# Minibinder variants against a DUF302 domain-containing protein

The target is a DUF302 domain-containing protein from *Roseisalinus antarcticus*, possibly a single domain of it.

Target sequence: MKTLGIVAALLLPAGMAAAEGWTISDLGSEAEREICMNKAAATFSSFAMKQGIEEVVGQSEWTVAGYDLRGSGIDSIIICPIEGGLVAPFLLTYSSDNDADARQIIHDRVVDAWNSQ

Starting binder sequence: QRRRRRRRIEIDITLNGDRPNSVPKSLKAALDAALEALEAALESRDPDEEVEIEVNVKVKSSSSEASEAVKEALESFEEKLARMLSRILQ

All structures and binding effects described here are computed, not measured.

## 1. I9R/I11V/N21K

Binder Ile9 and Ile11 lie in the first strand and Asn21 in a loop. Their contacts are unknown because the starting design has no reliable pose. The variant is disfavored by the calculation and also fails to dock convincingly, so contacts offer no explanation. The starting design remains the current lead.

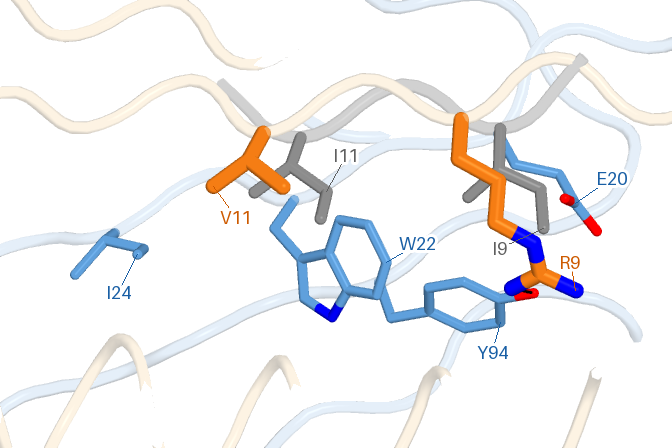
I9R/I11V near target Glu20, Trp22, Ile24 and Tyr94, with the old binder superposed on the new pose, old side chains gray, new ones orange and target residues blue. Dashes in these pictures mark polar contacts in a single prediction; the text follows the consensus of the predictions, so the two can differ.

## 2. L74F/L85P

Both leucines belong to the binder's second helix and have no assignable contacts. The predicted effect is negative, and the mutations are dropped. The pose stays uncertain, though proline, which lacks a backbone NH, may disrupt the helix.

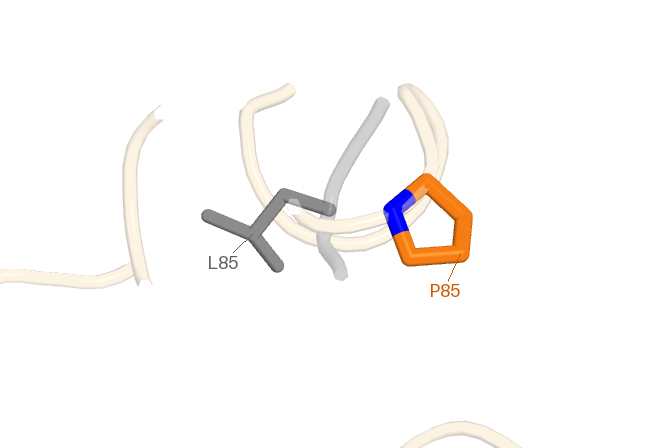
L85P, with the old binder superposed on the new pose and no target residue near enough to draw.

## 3. T14H/R19Y/A33V

In the still undocked binder, Thr14 sits in the first strand, Arg19 in the following loop and Ala33 in the first helix. This variant is predicted to boost binding greatly and becomes the current lead. A defined pose emerges: His14 pairs its backbone with target Ile24, Tyr19 packs against and hydrogen-bonds to target Asp26, and Val33 rests on target Leu92. Strand pairing and nonpolar packing probably cooperate, but no mutation can be credited alone.

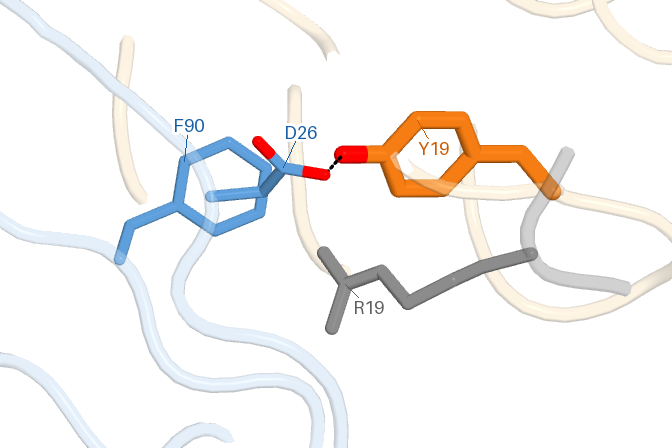
R19Y near target Asp26 and Phe90, with the old binder superposed on the new pose.

## 4. R8E/E10L/L27V

Binder Arg8 forms a backbone hydrogen bond with target Glu20. Binder Glu10 pairs with the backbone of target Glu20 and Trp22 and forms a salt bridge with target Arg103, while binder Leu27 lies against target Phe90. The calculation strongly disfavors the variant, which is discarded. No reliable pose survives. The new Glu8 may repel target Glu20, and the shorter Val27 may cover target Phe90 poorly.

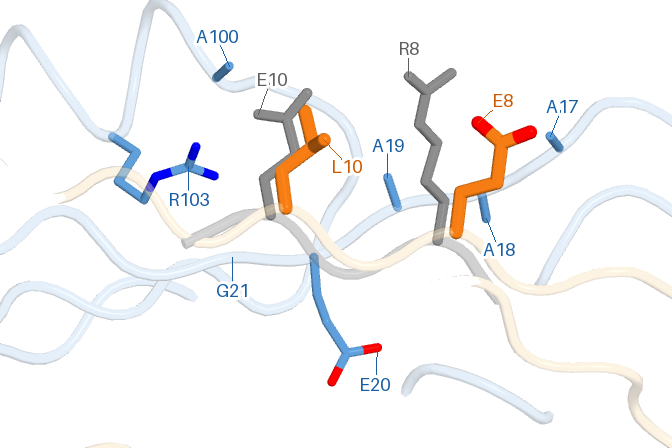
E10L/R8E near target Glu20, Gly21 and Arg103, with the variant superposed on the earlier pose.

## 5. R5Q/S26T

Binder Arg5, in a loop, grazes target Leu12, and Ser26, in the first helix, packs against target Pro81 and Phe90. The predicted effect is strongly negative, so the current lead stands. Gln5 has no consistent partner, and Thr26 meets target Pro81, Glu83 and Ala88. Binder Asp12 gains contact with target Thr23, while binder Ala29 loses target Trp62. Threonine's branched side chain may seat the helix badly, although R5Q could also contribute.

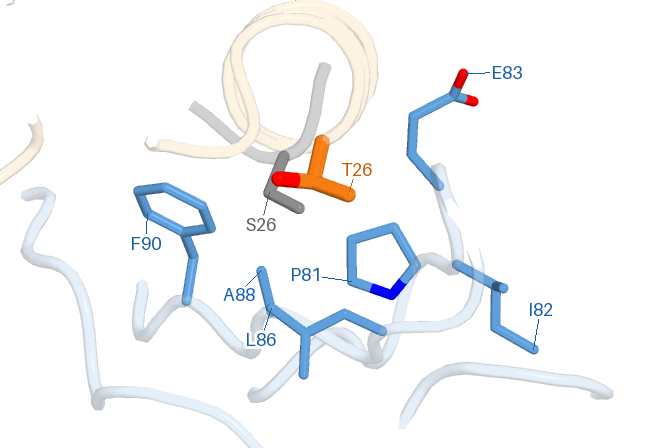
S26T among target Pro81, Glu83, Ala88 and Phe90.

## 6. E10A/S67L

Binder Glu10 provides strand pairing and the salt bridge to target Arg103, whereas Ser67, in the second helix, has no lasting target contact. The calculation favors this pair, and it is carried forward. Ala10 keeps the backbone bonds to target Glu20 and Trp22, and Leu67 stays off the interface. As the pose shifts, binder Ser22 reaches target Glu83 and binder Ala29 leaves target Pro81. The salt bridge appears dispensable, but the contacts do not clearly explain the gain.

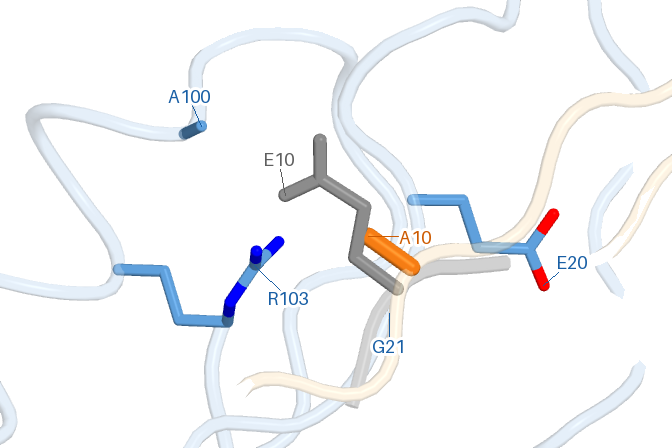
E10A beside target Glu20, Gly21 and Arg103.

## 7. V23L/A34V

In the binder's first helix, Val23 brushes target Glu83, and Ala34 only just reaches target Trp22, Ile24 and Leu92. The predicted effect is positive, making this variant the current lead. Leu23 remains peripheral, while Val34 packs against target Trp22 and Ile24. The pose adjusts, separating binder Leu15 from target Phe90. Better filling of the hydrophobic patch by valine is a plausible, though not isolated, cause.

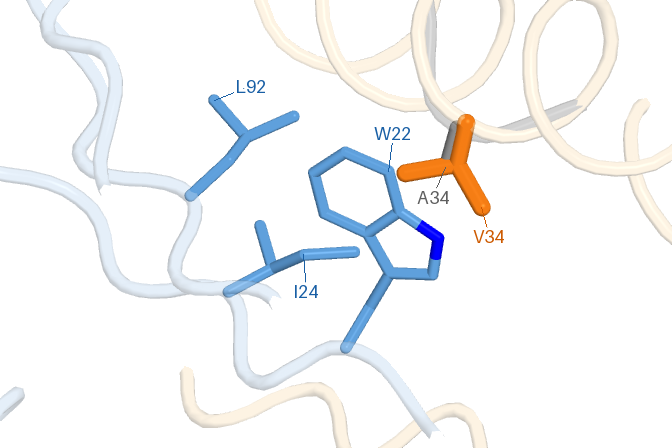
A34V near target Trp22, Ile24 and Leu92, with the old binder superposed on the new pose.

## 8. R4A/P47E

Binder Arg4 and Pro47 occupy loops and make no persistent contact with the target. Predicted binding is essentially unchanged, and neither mutation is kept. Ala4 and Glu47 likewise stay out of the interface, which probably explains the indifference.

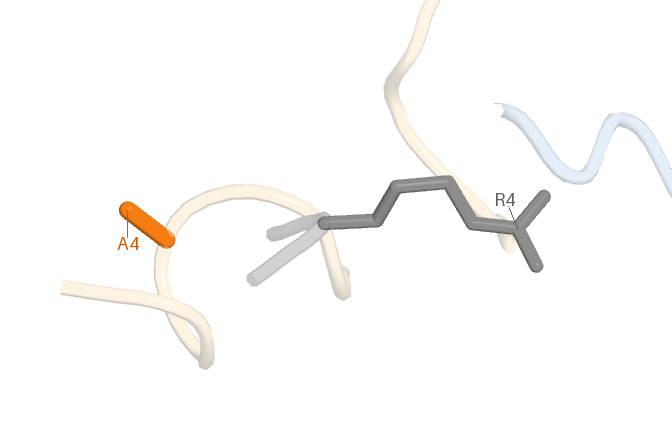
R4A, with the old binder superposed on the new pose and no target residue within drawing range.

## 9. H14V/S26Y/E52I

Binder His14 pairs with the backbone of target Ile24, and Ser26 packs against target Pro81 and Phe90 while hydrogen-bonding to target Glu83. Glu52, in the binder's second strand, skims target Leu12. The combination is predicted to diminish binding and is set aside.

Val14 preserves the pairing, and Ile52 grazes target Val7. Tyr26 spreads across target Pro81, Ile82, Glu83, Ala88 and Phe90, hydrogen-bonding to the backbone of target Glu83 and Leu86. In the shifted pose, binder Leu15 replaces Leu27 on target Phe90, Ala29 regains target Pro81, and Lys25 trades its backbone hydrogen bond to target Glu83 for a salt bridge. Despite its wider contacts, the ring may displace the helix, though the other mutations could share responsibility.

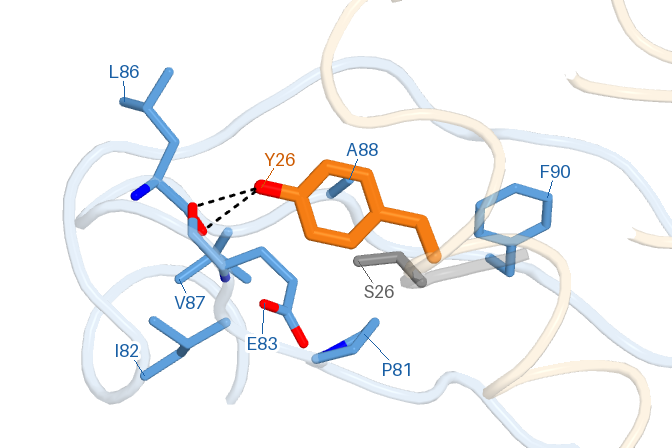
S26Y among target Pro81, Ile82, Glu83, Leu86, Ala88 and Phe90.

## 10. D12P/L89E

Binder Asp12 pairs with the backbone of target Trp22 and Ile24 and forms a salt bridge with target Arg103. Leu89, in the second helix, lacks a steady partner. The calculation is neutral on this variant, so it is not adopted. Pro12 retains only the pairing with target Ile24 but packs against target Thr23, and Glu89 remains unengaged. The pose moves, returning binder Leu15 to target Phe90. The added packing may offset the lost polar bonds.

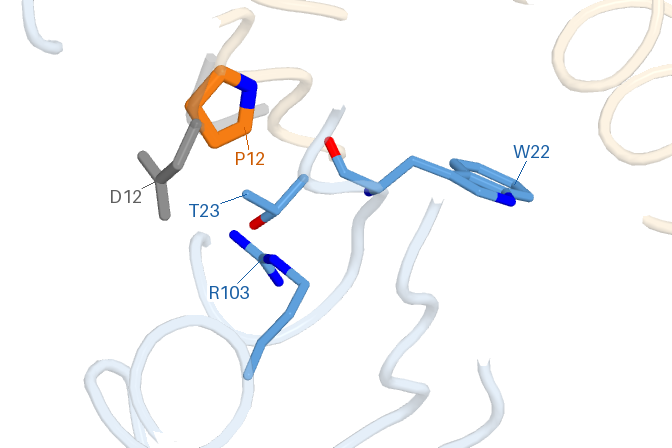
D12P beside target Trp22, Thr23 and Arg103.

## 11. L15I/K25E

Leu15, in the binder's first strand, rests against target Asp26. Lys25, in its first helix, touches target Glu83 and bonds to it through the backbone. Little change in binding is predicted, and the current lead is retained. With a shift in pose, Ile15 packs against target Phe90, while Glu25 still touches target Glu83 without the hydrogen bond. Either charge matters little here or better nonpolar packing masks its cost.

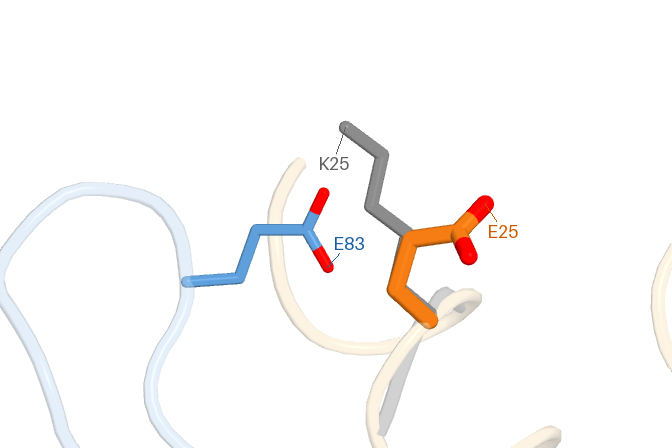
K25E next to target Glu83.

## 12. D12I/L23F/A37I

Binder Asp12 supplies strand pairing and the salt bridge to target Arg103. In the first helix, Leu23 grazes target Glu83 and Ala37 packs against target Trp22. The predicted effect is negligible, and the mutations are not kept. In an altered pose, Ile12 maintains the backbone bonds, Phe23 contacts target Glu83 and Ala88, and Ile37 stays on target Trp22. The salt bridge again seems nonessential, and the extra bulk brings no evident net benefit.

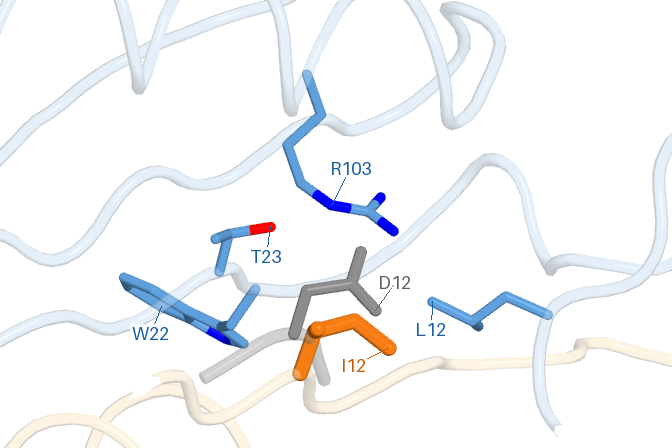
D12I near target Leu12, Trp22, Thr23 and Arg103.

## 13. Y19H/S22N/V51L

Binder Tyr19 packs against and hydrogen-bonds to target Asp26, Ser22 touches target Glu83, and Val51, in the second strand, has no regular contact. The calculation shows no clear preference, leaving the current lead in place. As the pose shifts, His19 keeps both interactions and adds packing and a hydrogen bond at the backbone of target Gly28. Asn22 only brushes target Glu83, and Leu51 stays uninvolved. Histidine, another polar aromatic residue, can apparently stand in for tyrosine.

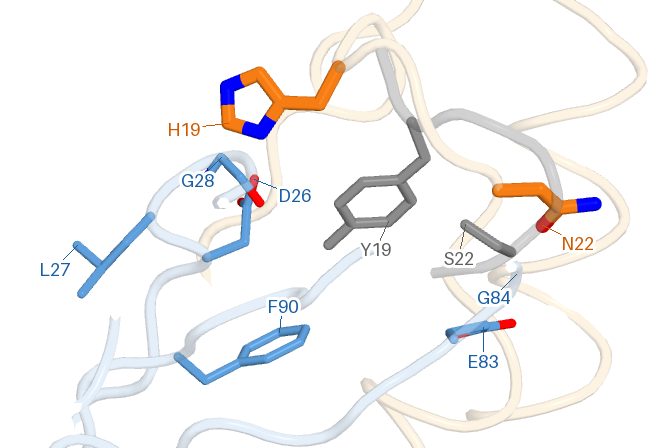
Y19H/S22N near target Asp26, Gly28, Glu83 and Phe90.

## 14. S26G/A29R/A41I

All three positions lie in the binder's first helix. Ser26 contacts target Pro81 and Phe90 and hydrogen-bonds to target Glu83, Ala29 skims target Ile79, and Ala41 has no stable contact. The variant is favored by the calculation and becomes the current lead.

Gly26 touches the target only lightly. Arg29 lies against target Trp62 and Pro81 and forms a salt bridge with target Glu83, while Ile41 packs against target Trp22 and Tyr94. The pose changes, bringing binder Leu15 onto target Phe90 and Leu23 onto target Asp26. Binder Tyr19 moves its packing from target Asp26 to Ser29, and Lys25 loses its hydrogen bond to target Glu83. Glycine may let the helix settle while arginine and isoleucine extend its reach, but their contributions are not separated.

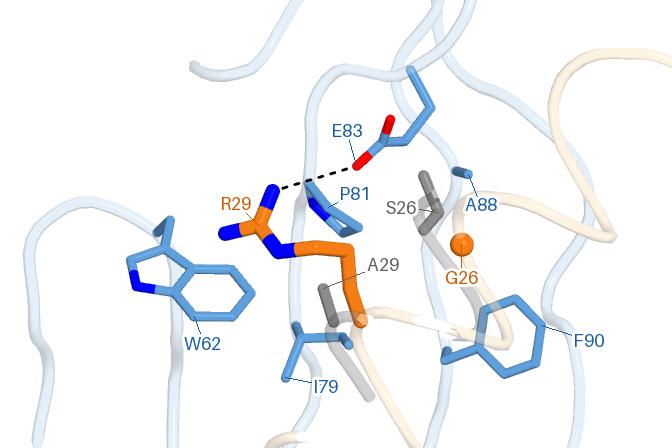
S26G/A29R among target Trp62, Ile79, Pro81, Glu83 and Phe90.

## 15. N16H/V70I

Binder Asn16, in a loop, hydrogen-bonds through its backbone to target Asp26, and Val70, in the second helix, has no sustained contact. Predicted binding holds level, and the pair is not carried forward. His16 makes the same bond and Ile70 finds no partner, suggesting that neither side chain matters much to the interface.

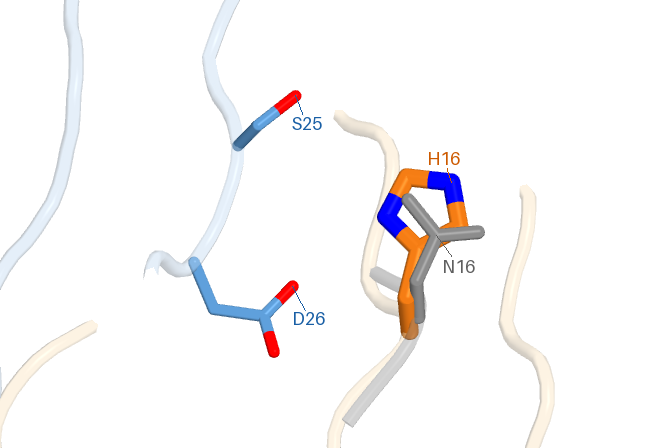
N16H beside target Ser25 and Asp26.

## 16. S22L/S76R

Binder Ser22 lightly touches target Ser29, Glu83 and Ala88, while Ser76, in the second helix, does not engage the target. The predicted effect is neutral, so the current lead is unchanged. Leu22 packs against those same residues plus target Leu86 and Val87, and Arg76 remains free. The pose shifts, and binder Val33 reaches target Trp62. Covering this partly polar rim may simply be worth little.

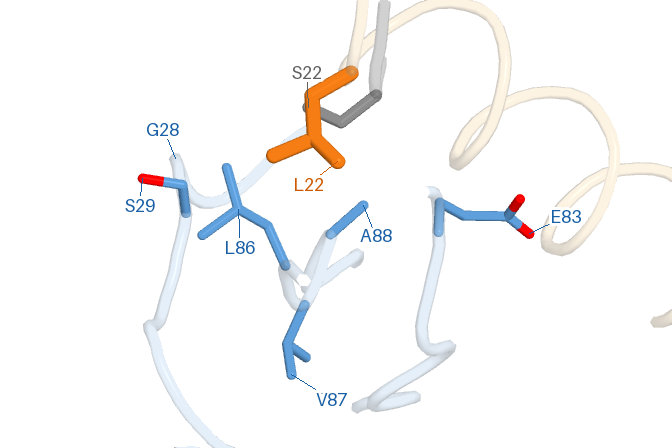
S22L among target Ser29, Glu83, Leu86, Val87 and Ala88.

## 17. N16H/S22L

This pairing replaces binder Asn16, backbone-bonded to target Asp26, and Ser22, which grazes target Ser29, Glu83 and Ala88. The calculation neither favors nor disfavors it, and it is not retained. His16 keeps the bond, Leu22 repeats its broader packing, and binder Val33 again meets target Trp62. However, the shifted pose puts binder Arg29 near the like-charged target Arg33, and binder Tyr19 and Val34 lose target Ser29 and Ile24, respectively. These gains and losses may cancel.

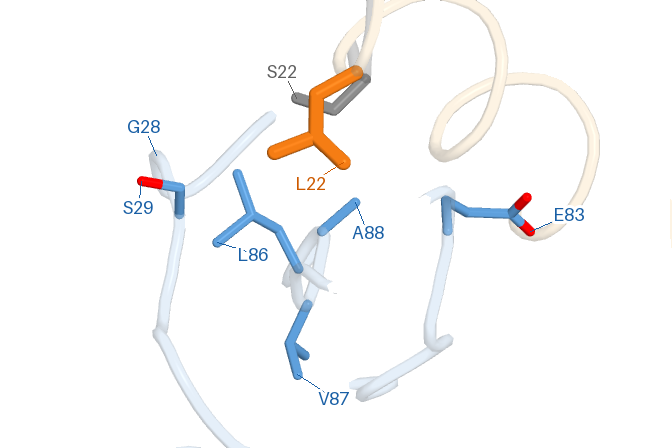
S22L near target Gly28, Ser29, Glu83, Leu86 and Ala88.

## Best design and the target's preferences

Variant 14 is the best design overall, with a confidently modelled interface and far better predicted binding than the start. It carries E10A/T14H/R19Y/V23L/S26G/A29R/A33V/A34V/A41I/S67L.

Final binder sequence: QRRRRRRRIAIDIHLNGDYPNSLPKGLKRALDVVLEALEAILESRDPDEEVEIEVNVKVKSSSSEALEAVKEALESFEEKLARMLSRILQ

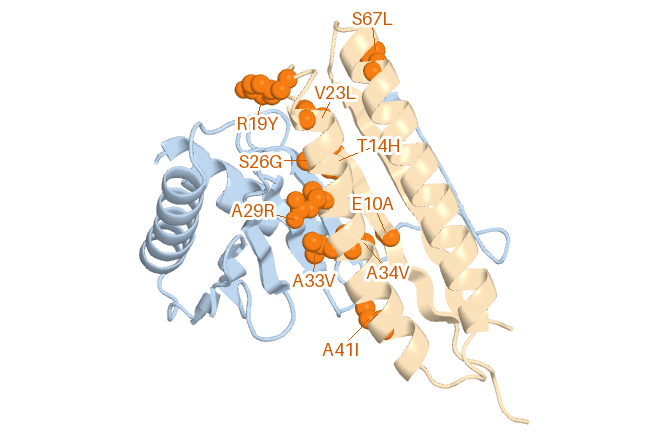
The final complex, with the target pale blue, the binder pale orange and side chains that differ from the start as orange spheres.

The predictions favor a binder that pairs a strand with the target and lays a helix over the adjoining hydrophobic surface. Binder positions 10, 12 and 14 bond to the backbone of target Glu20, Trp22 and Ile24, and neither salt bridge to target Arg103 appears essential. Binder Arg7 forms a salt bridge with target Glu20. In the following loop, the backbone of binder Asn16 and Gly17 engages target Asp26, and position 19 suits tyrosine or histidine.

The hydrophobic surface is best served by aliphatic side chains. Binder Ile9, Ile13, Val34, Ala37, Leu38 and Ile41 together cover target Trp22, Ile24 and Tyr94, while binder Leu15, Leu23, Leu27, Ala30 and Val33 cover target Phe90 and Leu92. Arginine at binder position 29 fits the mixed site formed by target Trp62, Pro81 and Glu83, and is favored alongside glycine at 26.

The calculations argue against threonine or tyrosine at binder position 26, and against combining an acidic residue at 8 with leucine at 10 and a shorter side chain at 27. These cautions all come from mutations made in groups. Extra bulk at rim positions 22 and 23, as leucine and phenylalanine respectively, adds contact without a predicted gain in binding.